Q: The target is a DUF1488 domain-containing protein from Burkholderiaceae.

Its sequence: MQIMFPNEAPEYSGPDLTLAFPAMIDGERVECTITAAALEDHFGAASPRAEDMLNAFDHHRDRIEACARRLLSETRAQCLVLRSGYVRFVQAHGNAS

The starting antibody Fv, numbered sequentially along each chain: VH: QVQLQESGAEVMKPGASVKISCKATGYTSKSQQLEWMKQRPGGGLEYIGEIDIKEGDAYYNEKFKGKATFTADTSSNTAYMQLSSLTSEDSAVYYCAREYGSNEYWGQGTTLTVSS VL: DIELTQSPATLSVTPGDSVSLSCRASQSVGIPLHWYQQKSHEPPRLLIKYVSTSMSGIPSRFSGSGSGTDFTLSINSVETEDFGMYFCGQELQNPITFGGGTKLEIK

The two are predicted to dock like this:
């Protein structure tokens, strides 16, 4: 299984309280999202406002993508949501590569 | 210590609306997300959605759009859920829940009975 | 939506028996699969998070396992305090969804 993350600008969704970013699994596109709560709790977002969420994502994109990679390696989802609890779980169980 | 206290049981007629409250005490993450769940007799749980109490932003499960409306009062750290156009299908226990740290905290539940 | 199907609906057992509760997902869930216990007149309580990680204070007789679409909660040597409802829930995708539950009851 080959997982890679295109370097595309993330997409903000106010109604969903998320940022969306792409992953590619064996050439197929998967939508990854991260919640405002996860960005605030773990990645320094000051608020759920678009500018704060986008800034946090930009500064920590590699770490966010690492969390997504671990989840994608364990499942064949067409989309997923990184929640604060999952990020905390990954951090508490050491560095997931 | 995080605690979630919900408002008391409600008995309502079809077509009415009801507002259920959930007061959170014992701060302290930057995010203030609080989830709402429905449990009908027979045990099935349904996720209604969630609200950020601090900012008021909400996500709704599509099944509950138009049925549930979330609001919050940041000064009292209280979330509200309004259920509109009540039918017998809305009779259930409603829970609020919140993740803090590695733990998950649930309110005691609010029983709603919709009957003629 | 990801559907979670729990089986059996009811398990009738004697204290001391060992049991397994099944949760099957309509599509792969992987890591964000959780187990809840609910006793009469109480809200649900998180027992096991992320397939196999026990919450603090949960007796060691409870364990979780599984991957992909098939997950199991095991209770070794059931005690009288264990009787009640058990639910699985997933957080891989919105909306969060739960199984219909398994009732563990005394024979």
């Amino acid at each position: 299984m080959q997982i890679m993350f295109p370097n595309e600008a993330p997409e903000y969704s106010g109604p969903d309280l998320t940022l969306a970013f792409p992953a590619m699994i064996d050439g197929e596109r998967v939508e990854c999202t991260i919640t405002a709560a996860a960005l605030e709790d773990h990645f320094g977002a000051a608020s759920p406002r678009a500018e704060d969420m986008l800034n946090a994502f930009d500064h920590h994109r590699d770490r966010i993508e690492a969390c997504a990679r671990r989840l994608l390696s364990e499942t064949r989802a067409q989309c997923l949501v990184l929640r604060s609890g999952y990020v905390r779980f990954v951090q508490a169980h050491g560095n997931a590569s | 210590q995080v605690q979630l206290q919900e408002s008391g049981a409600e008995v309502m007629k079809p077509g009415a609306s009801v507002k259920i409250s959930c007061k959170a005490t014992g701060y302290t993450s930057k995010s203030q997300q609080l989830e709402w769940m429905k449990q009908r007799p027979g045990g099935g749980l349904e996720y209604i959605g969630e609200i950020d109490i601090k900012e008021g932003d909400a996500y709704y499960n599509e099944k509950f759009k138009g049925k549930a409306t979330f609001t919050a009062d940041t000064s009292s750290n209280t979330a509200y859920m309004q259920l509109s156009s009540l039918t017998s299908e809305d009779s259930a226990v409603y829970y609020c829940a919140r993740e803090y740290g590695s733990n998950e905290y649930w309110g005691q539940g609010t029983t709603l009975t919709v009957s003629s | 939506d990801i559907e979670l199907t729990q089986s059996p609906a009811t398990l009738s057992v004697t204290p001391g028996d060992s049991v397994s509760l099944s949760c099957r997902a309509s599509q792969s869930v992987g890591i964000p699969l959780h187990w809840y216990q609910q006793k009469s007149h109480e809200p649900p309580r998180l027992l096991i998070k992320y397939v196999s990680t026990s919450m603090s204070g949960i007796p060691s007789r409870f364990s979780g396992s599984g991957s992909g679409t098939d997950f199991t909660l095991s209770i070794n040597s059931v005690e009288t305090e264990d009787f009640g409802m058990y639910f699985c829930g997933q957080e891989l995708q919105n909306p969060i969804t739960f199984g219909g539950g398994t009732k563990l009851e005394i024979k």

A: All structures and outcomes here are computed rather than measured, so any effect on binding may be mistaken.

Q: What does light-chain E91D do in CDR-L3?

A: It ranks level with the start, which remains the current lead. The shorter acid still rests against target R83 and adds a backbone hydrogen bond to it, while light-chain I31 loses touch with target L71. The gain and loss may cancel.

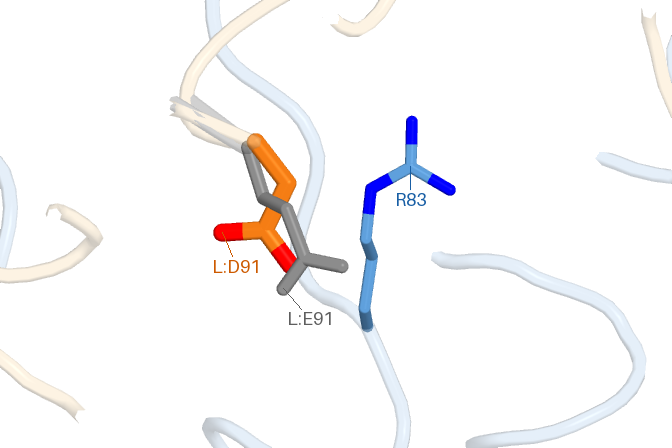
Light-chain E91D beside target R83, with the old side chain gray, the new one orange and target residues blue. In every panel, a dashed line is a polar contact in that particular model; the text counts only contacts that most of the models share.

Q: And heavy-chain Y59A, in CDR-H2?

A: That ranks higher and becomes the current lead. Tyrosine only grazes target P15 and D16, whereas alanine nestles against target D16 and L17. Removing the ring probably lets the surfaces settle closer, although light-chain L92 slips off target T75.

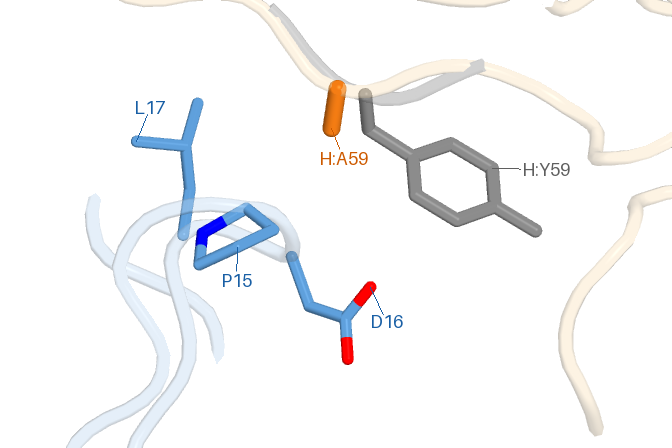
Heavy-chain Y59A with target P15, D16 and L17.

Q: How does heavy-chain E99W fare in CDR-H3?

A: It ranks far lower and is dropped. Glutamate forms a salt bridge with target R88, while tryptophan finds no lasting contact. Losing the charge pair is a likely cause, and the bulky ring may also be hard to fit.

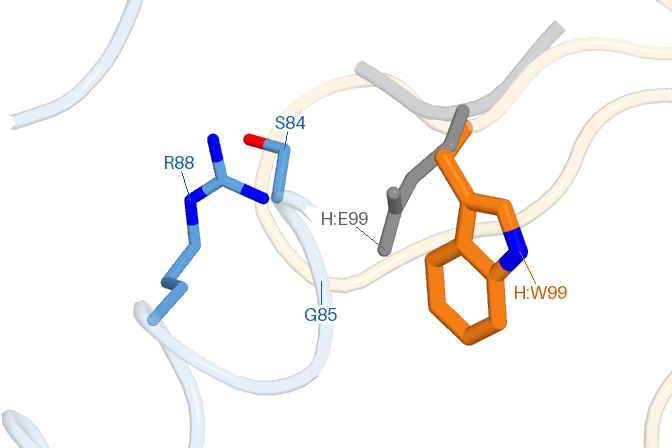
Heavy-chain E99W with target S84, G85 and R88.

Q: What about light-chain Y50M, in CDR-L2?

A: The ranking is essentially unchanged, so tyrosine stays. Methionine gives up the hydrogen bonds to the backbone of target G85 and Y86 but still lies against target Y86 and F89. Elsewhere, heavy-chain E55 gains a salt bridge with target R49. Nonpolar contact may be enough here.

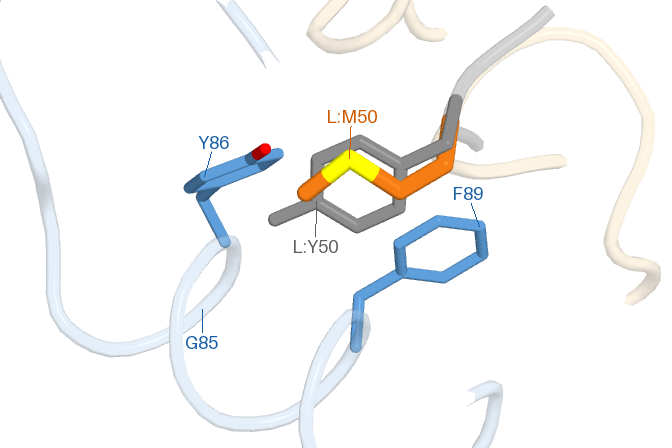
Light-chain Y50M with target G85, Y86 and F89.

Q: And light-chain Y50L?

A: Leucine ranks far lower and is discarded. It loses the same hydrogen bonds and touches only target F89, while light-chain S28 loses its bonds to target T75. Since methionine manages without tyrosine's hydrogen bonds, leucine's branched shape is the likelier problem.

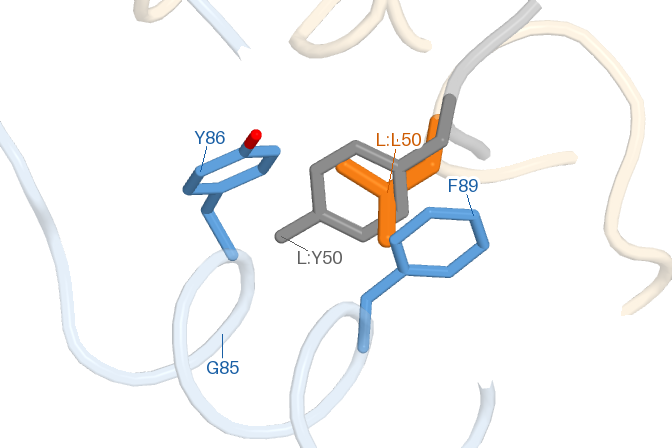
Light-chain Y50L with target G85, Y86 and F89.

Q: What happens with light-chain S28D, in CDR-L1?

A: It ranks higher and joins the current lead. Serine hydrogen-bonds to target T75; aspartate instead leans on T75 and bonds to the backbone of target R76. Light-chain V29 gains a backbone hydrogen bond to target T75, and light-chain L92 touches that residue again. The whole loop seems better seated.

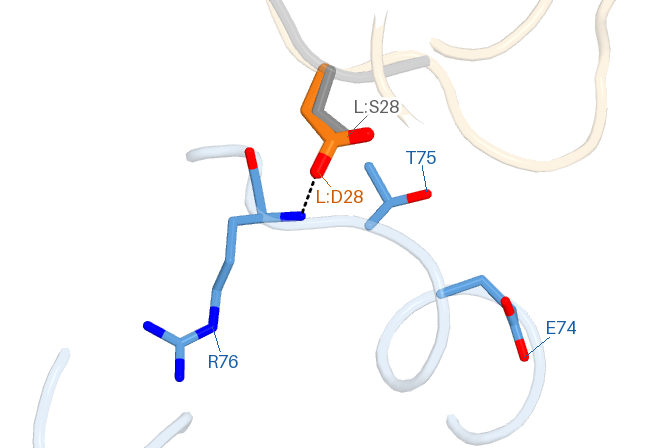
Light-chain S28D with target E74, T75 and R76.

Q: The next round is heavy-chain D52N, in CDR-H2. How does it compare?

A: This swap ranks higher and is carried forward. Aspartate puts a negative charge close to target E40. Asparagine, similar in size but neutral, hydrogen-bonds to it, plausibly turning repulsion into attraction. Heavy-chain K30 also gains a backbone hydrogen bond to target D41.

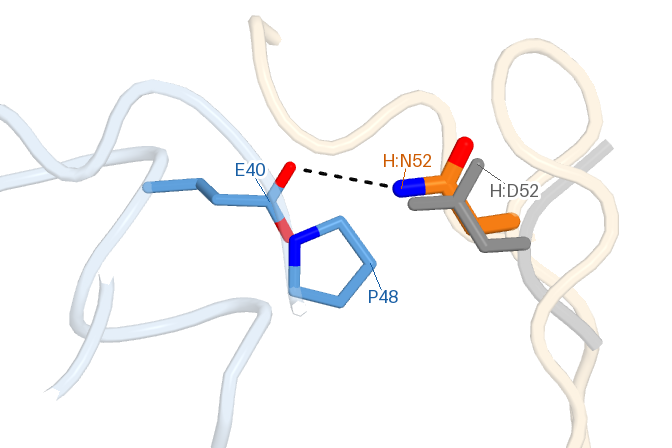
Heavy-chain D52N with target E40 and P48.

Q: What if heavy-chain A59Y restores the tyrosine?

A: The design ranks lower, so alanine stays. Tyrosine touches target D16 but misses L17. Heavy-chain K30 loses its bond to target D41, and heavy-chain S31 its snug fit against target A37 and E40. The ring may displace this side of the antibody.

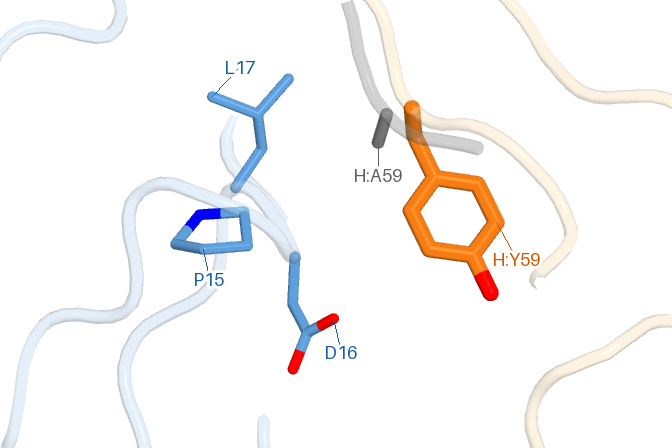
Heavy-chain A59Y with target P15, D16 and L17.

Q: How about light-chain N94D, in CDR-L3?

A: It ties with the current lead and is not kept. A hydrogen bond to target R83 becomes a salt bridge, and heavy-chain K30 gains contact with target E40. The charge pair may only repay the cost of taking an acid out of water.

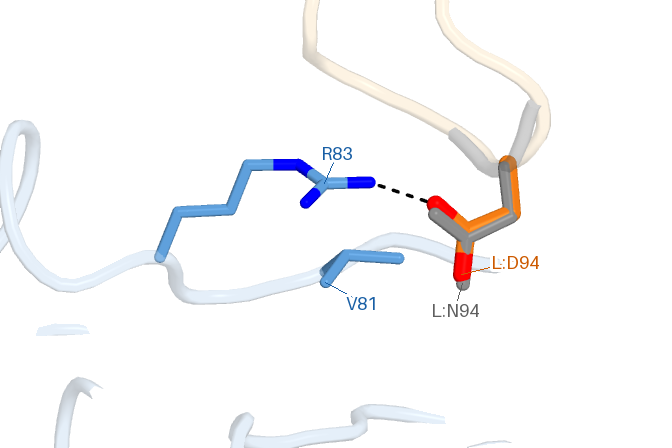
Light-chain N94D with target V81 and R83.

Q: Does heavy-chain S31Q, in CDR-H1, change anything?

A: The rank hardly moves, and serine stays. Serine sits against target A37 and E40 and hydrogen-bonds to D41, whereas glutamine only brushes target D41 and R88. Heavy-chain K30 loses its bond to target D41 too. The contacts don't explain why this costs so little.

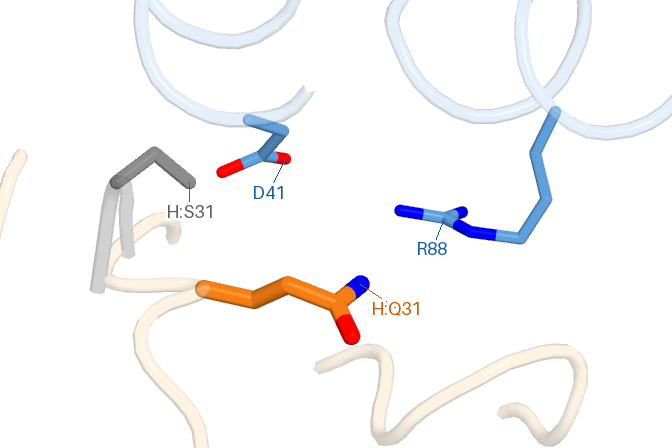
Heavy-chain S31Q with target D41 and R88, the old binder overlaid on the new pose.

Q: How does light-chain Y50L do on the current lead?

A: Again it ranks far lower and is dropped. Leucine touches target Y86 and F89 this time, but loses tyrosine's contact with G85 and its hydrogen bonds. Heavy-chain K30 and S31 also lose contacts around target A37, E40 and D41. Methionine reaches the same aromatic residues without penalty, so simply touching them appears insufficient.

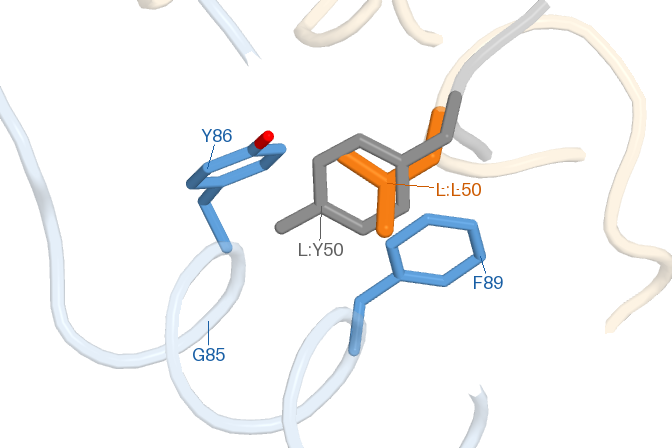
Light-chain Y50L with target G85, Y86 and F89.

Q: What comes of light-chain I31R, in CDR-L1?

A: It ranks about the same, so isoleucine remains. Both side chains touch target E74 and Y86. Arginine adds a salt bridge to target E74 and reaches F89 but gives up L71, apparently an even trade.

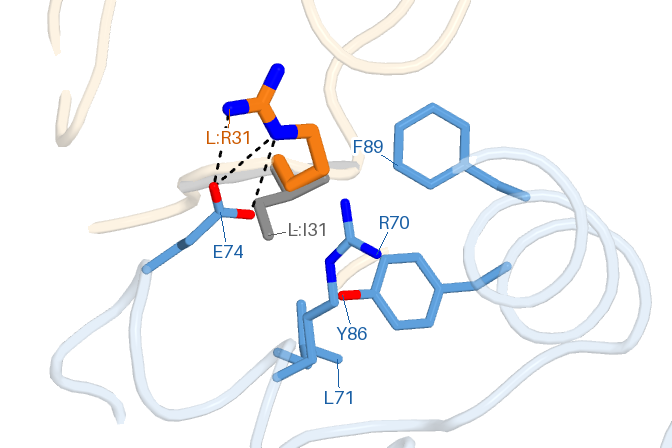
Light-chain I31R with target R70, L71, E74, Y86 and F89.

Q: And heavy-chain D57M, in CDR-H2?

A: Neither version ranks ahead, and aspartate stays. Methionine keeps the contacts with target L17 and P48 and lies along R49 instead of forming a salt bridge. Heavy-chain N52 and E55 gain contact with target P48 and S47, respectively, which may offset the lost charge pair.

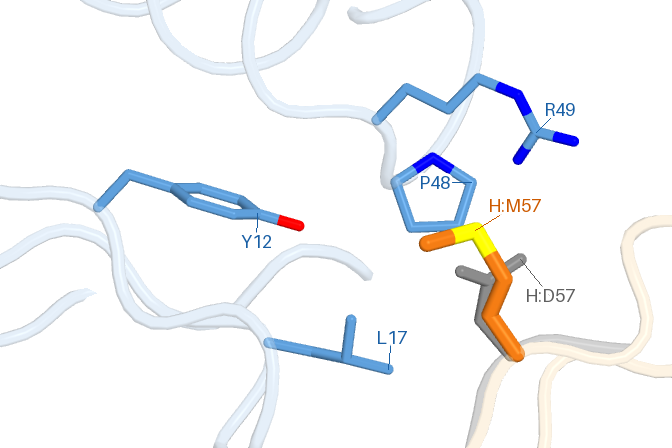
Heavy-chain D57M with target Y12, L17, P48 and R49.

Q: Where does light-chain D28L land?

A: It ranks lower than the current lead and is set aside. Leucine still meets target T75, but the contact and hydrogen bond with target R76 disappear, as does the bond from light-chain V29 to target T75. This loop seems to favor a side chain that can accept a backbone hydrogen bond.

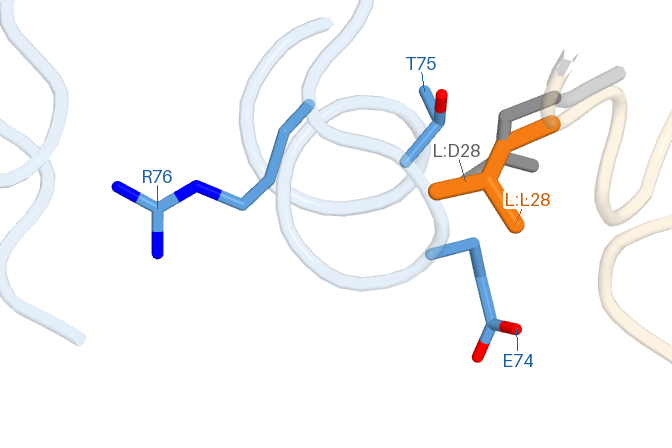
Light-chain D28L with target E74, T75 and R76.

Q: What does light-chain I96M do in CDR-L3?

A: It leaves the ranking about where it was and is not adopted. Either nonpolar side chain rests against target R83, suggesting some freedom of shape here.

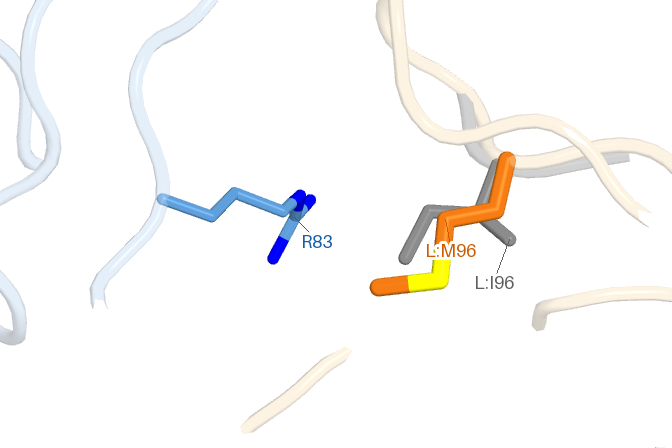
Light-chain I96M with target R83.

Q: And light-chain Y50V?

A: Valine ranks far lower, so tyrosine stays. Of tyrosine's partners, target G85, Y86 and F89, it reaches only F89, with no hydrogen bond. Heavy-chain K30 and S31 again lose contacts around target A37, E40 and D41. Like leucine, valine may be too short and branched for this site.

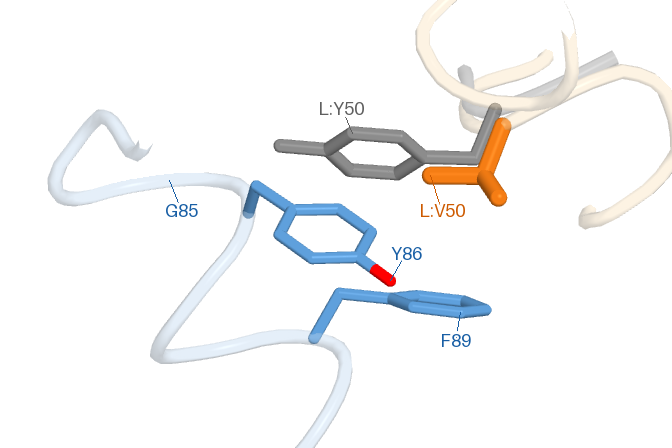
Light-chain Y50V with target G85, Y86 and F89.

Q: How does heavy-chain E55S fare in CDR-H2?

A: It ranks on a par with the current lead, which keeps glutamate. Serine still touches target P48 but loses the salt bridge to R49. That bridge may be dispensable because heavy-chain D57 also pairs with target R49.

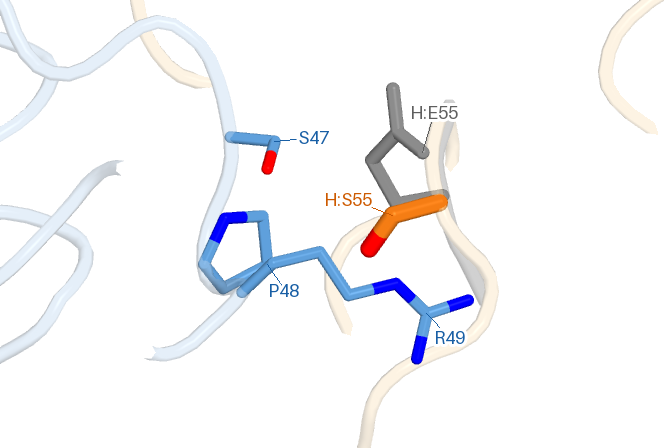
Heavy-chain E55S with target S47, P48 and R49.

Q: What about heavy-chain A59P?

A: Proline ranks lower and is not kept. It touches target D16 and L17 as alanine does, yet heavy-chain K30 loses its bond to target D41, and heavy-chain D57 its salt bridge to target R49. Proline's rigid backbone may distort CDR-H2.

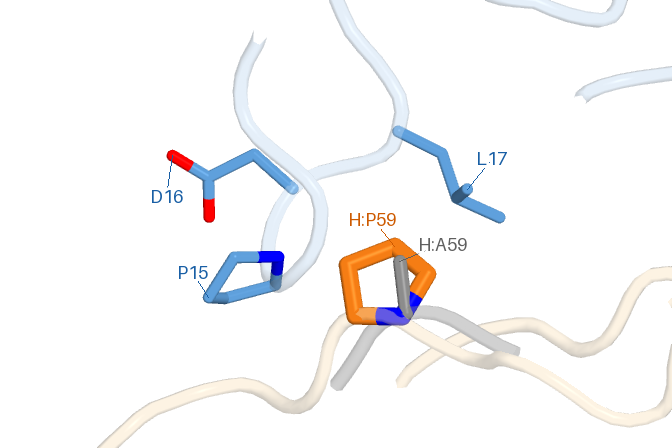
Heavy-chain A59P with target P15, D16 and L17.

Q: Which design is best overall?

A: The one carrying heavy-chain Y59A + heavy-chain D52N + light-chain S28D. It ranks far higher than the start, and its interface is predicted with confidence.

Its sequence: VH: QVQLQESGAEVMKPGASVKISCKATGYTSKSQQLEWMKQRPGGGLEYIGEINIKEGDAAYNEKFKGKATFTADTSSNTAYMQLSSLTSEDSAVYYCAREYGSNEYWGQGTTLTVSS VL: DIELTQSPATLSVTPGDSVSLSCRASQDVGIPLHWYQQKSHEPPRLLIKYVSTSMSGIPSRFSGSGSGTDFTLSINSVETEDFGMYFCGQELQNPITFGGGTKLEIK

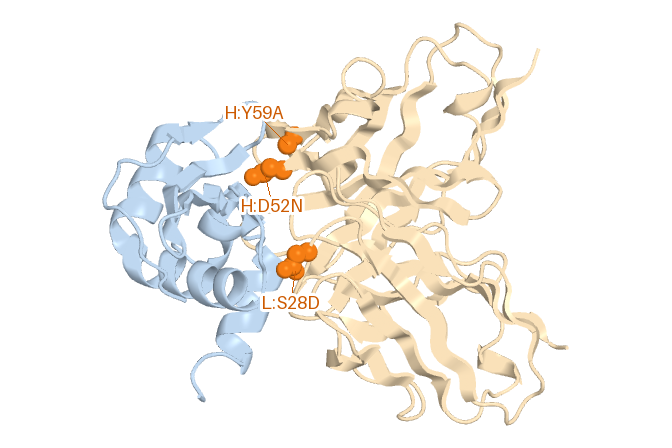
The whole final complex, with the target pale blue, the binder pale orange and side chains that differ from the start as orange spheres.

Q: What does this target want from a binder?

A: The predictions favor an acid at heavy-chain 99, paired with target R88, and tyrosine at light-chain 50, against target G85, Y86 and F89. Methionine is tolerated at the latter position. The gains come from a small alanine at heavy-chain 59 beside target D16 and L17, a neutral asparagine at heavy-chain 52 bonding to target E40, and an aspartate at light-chain 28 bonding to the backbone of target R76.

In the model, light-chain L92 and Q93 also hold the target strand from C79 to V81, though no swap tests them. Heavy-chain 31, 55 and 57 and light-chain 31, 91, 94 and 96 each accept the alternative tried, and new salt bridges to target E74 or R83 bring no clear predicted gain.

The predictions argue against tryptophan at heavy-chain 99, leucine or valine at light-chain 50, tyrosine or proline at heavy-chain 59, leucine at light-chain 28, and an acid at heavy-chain 52 facing target E40.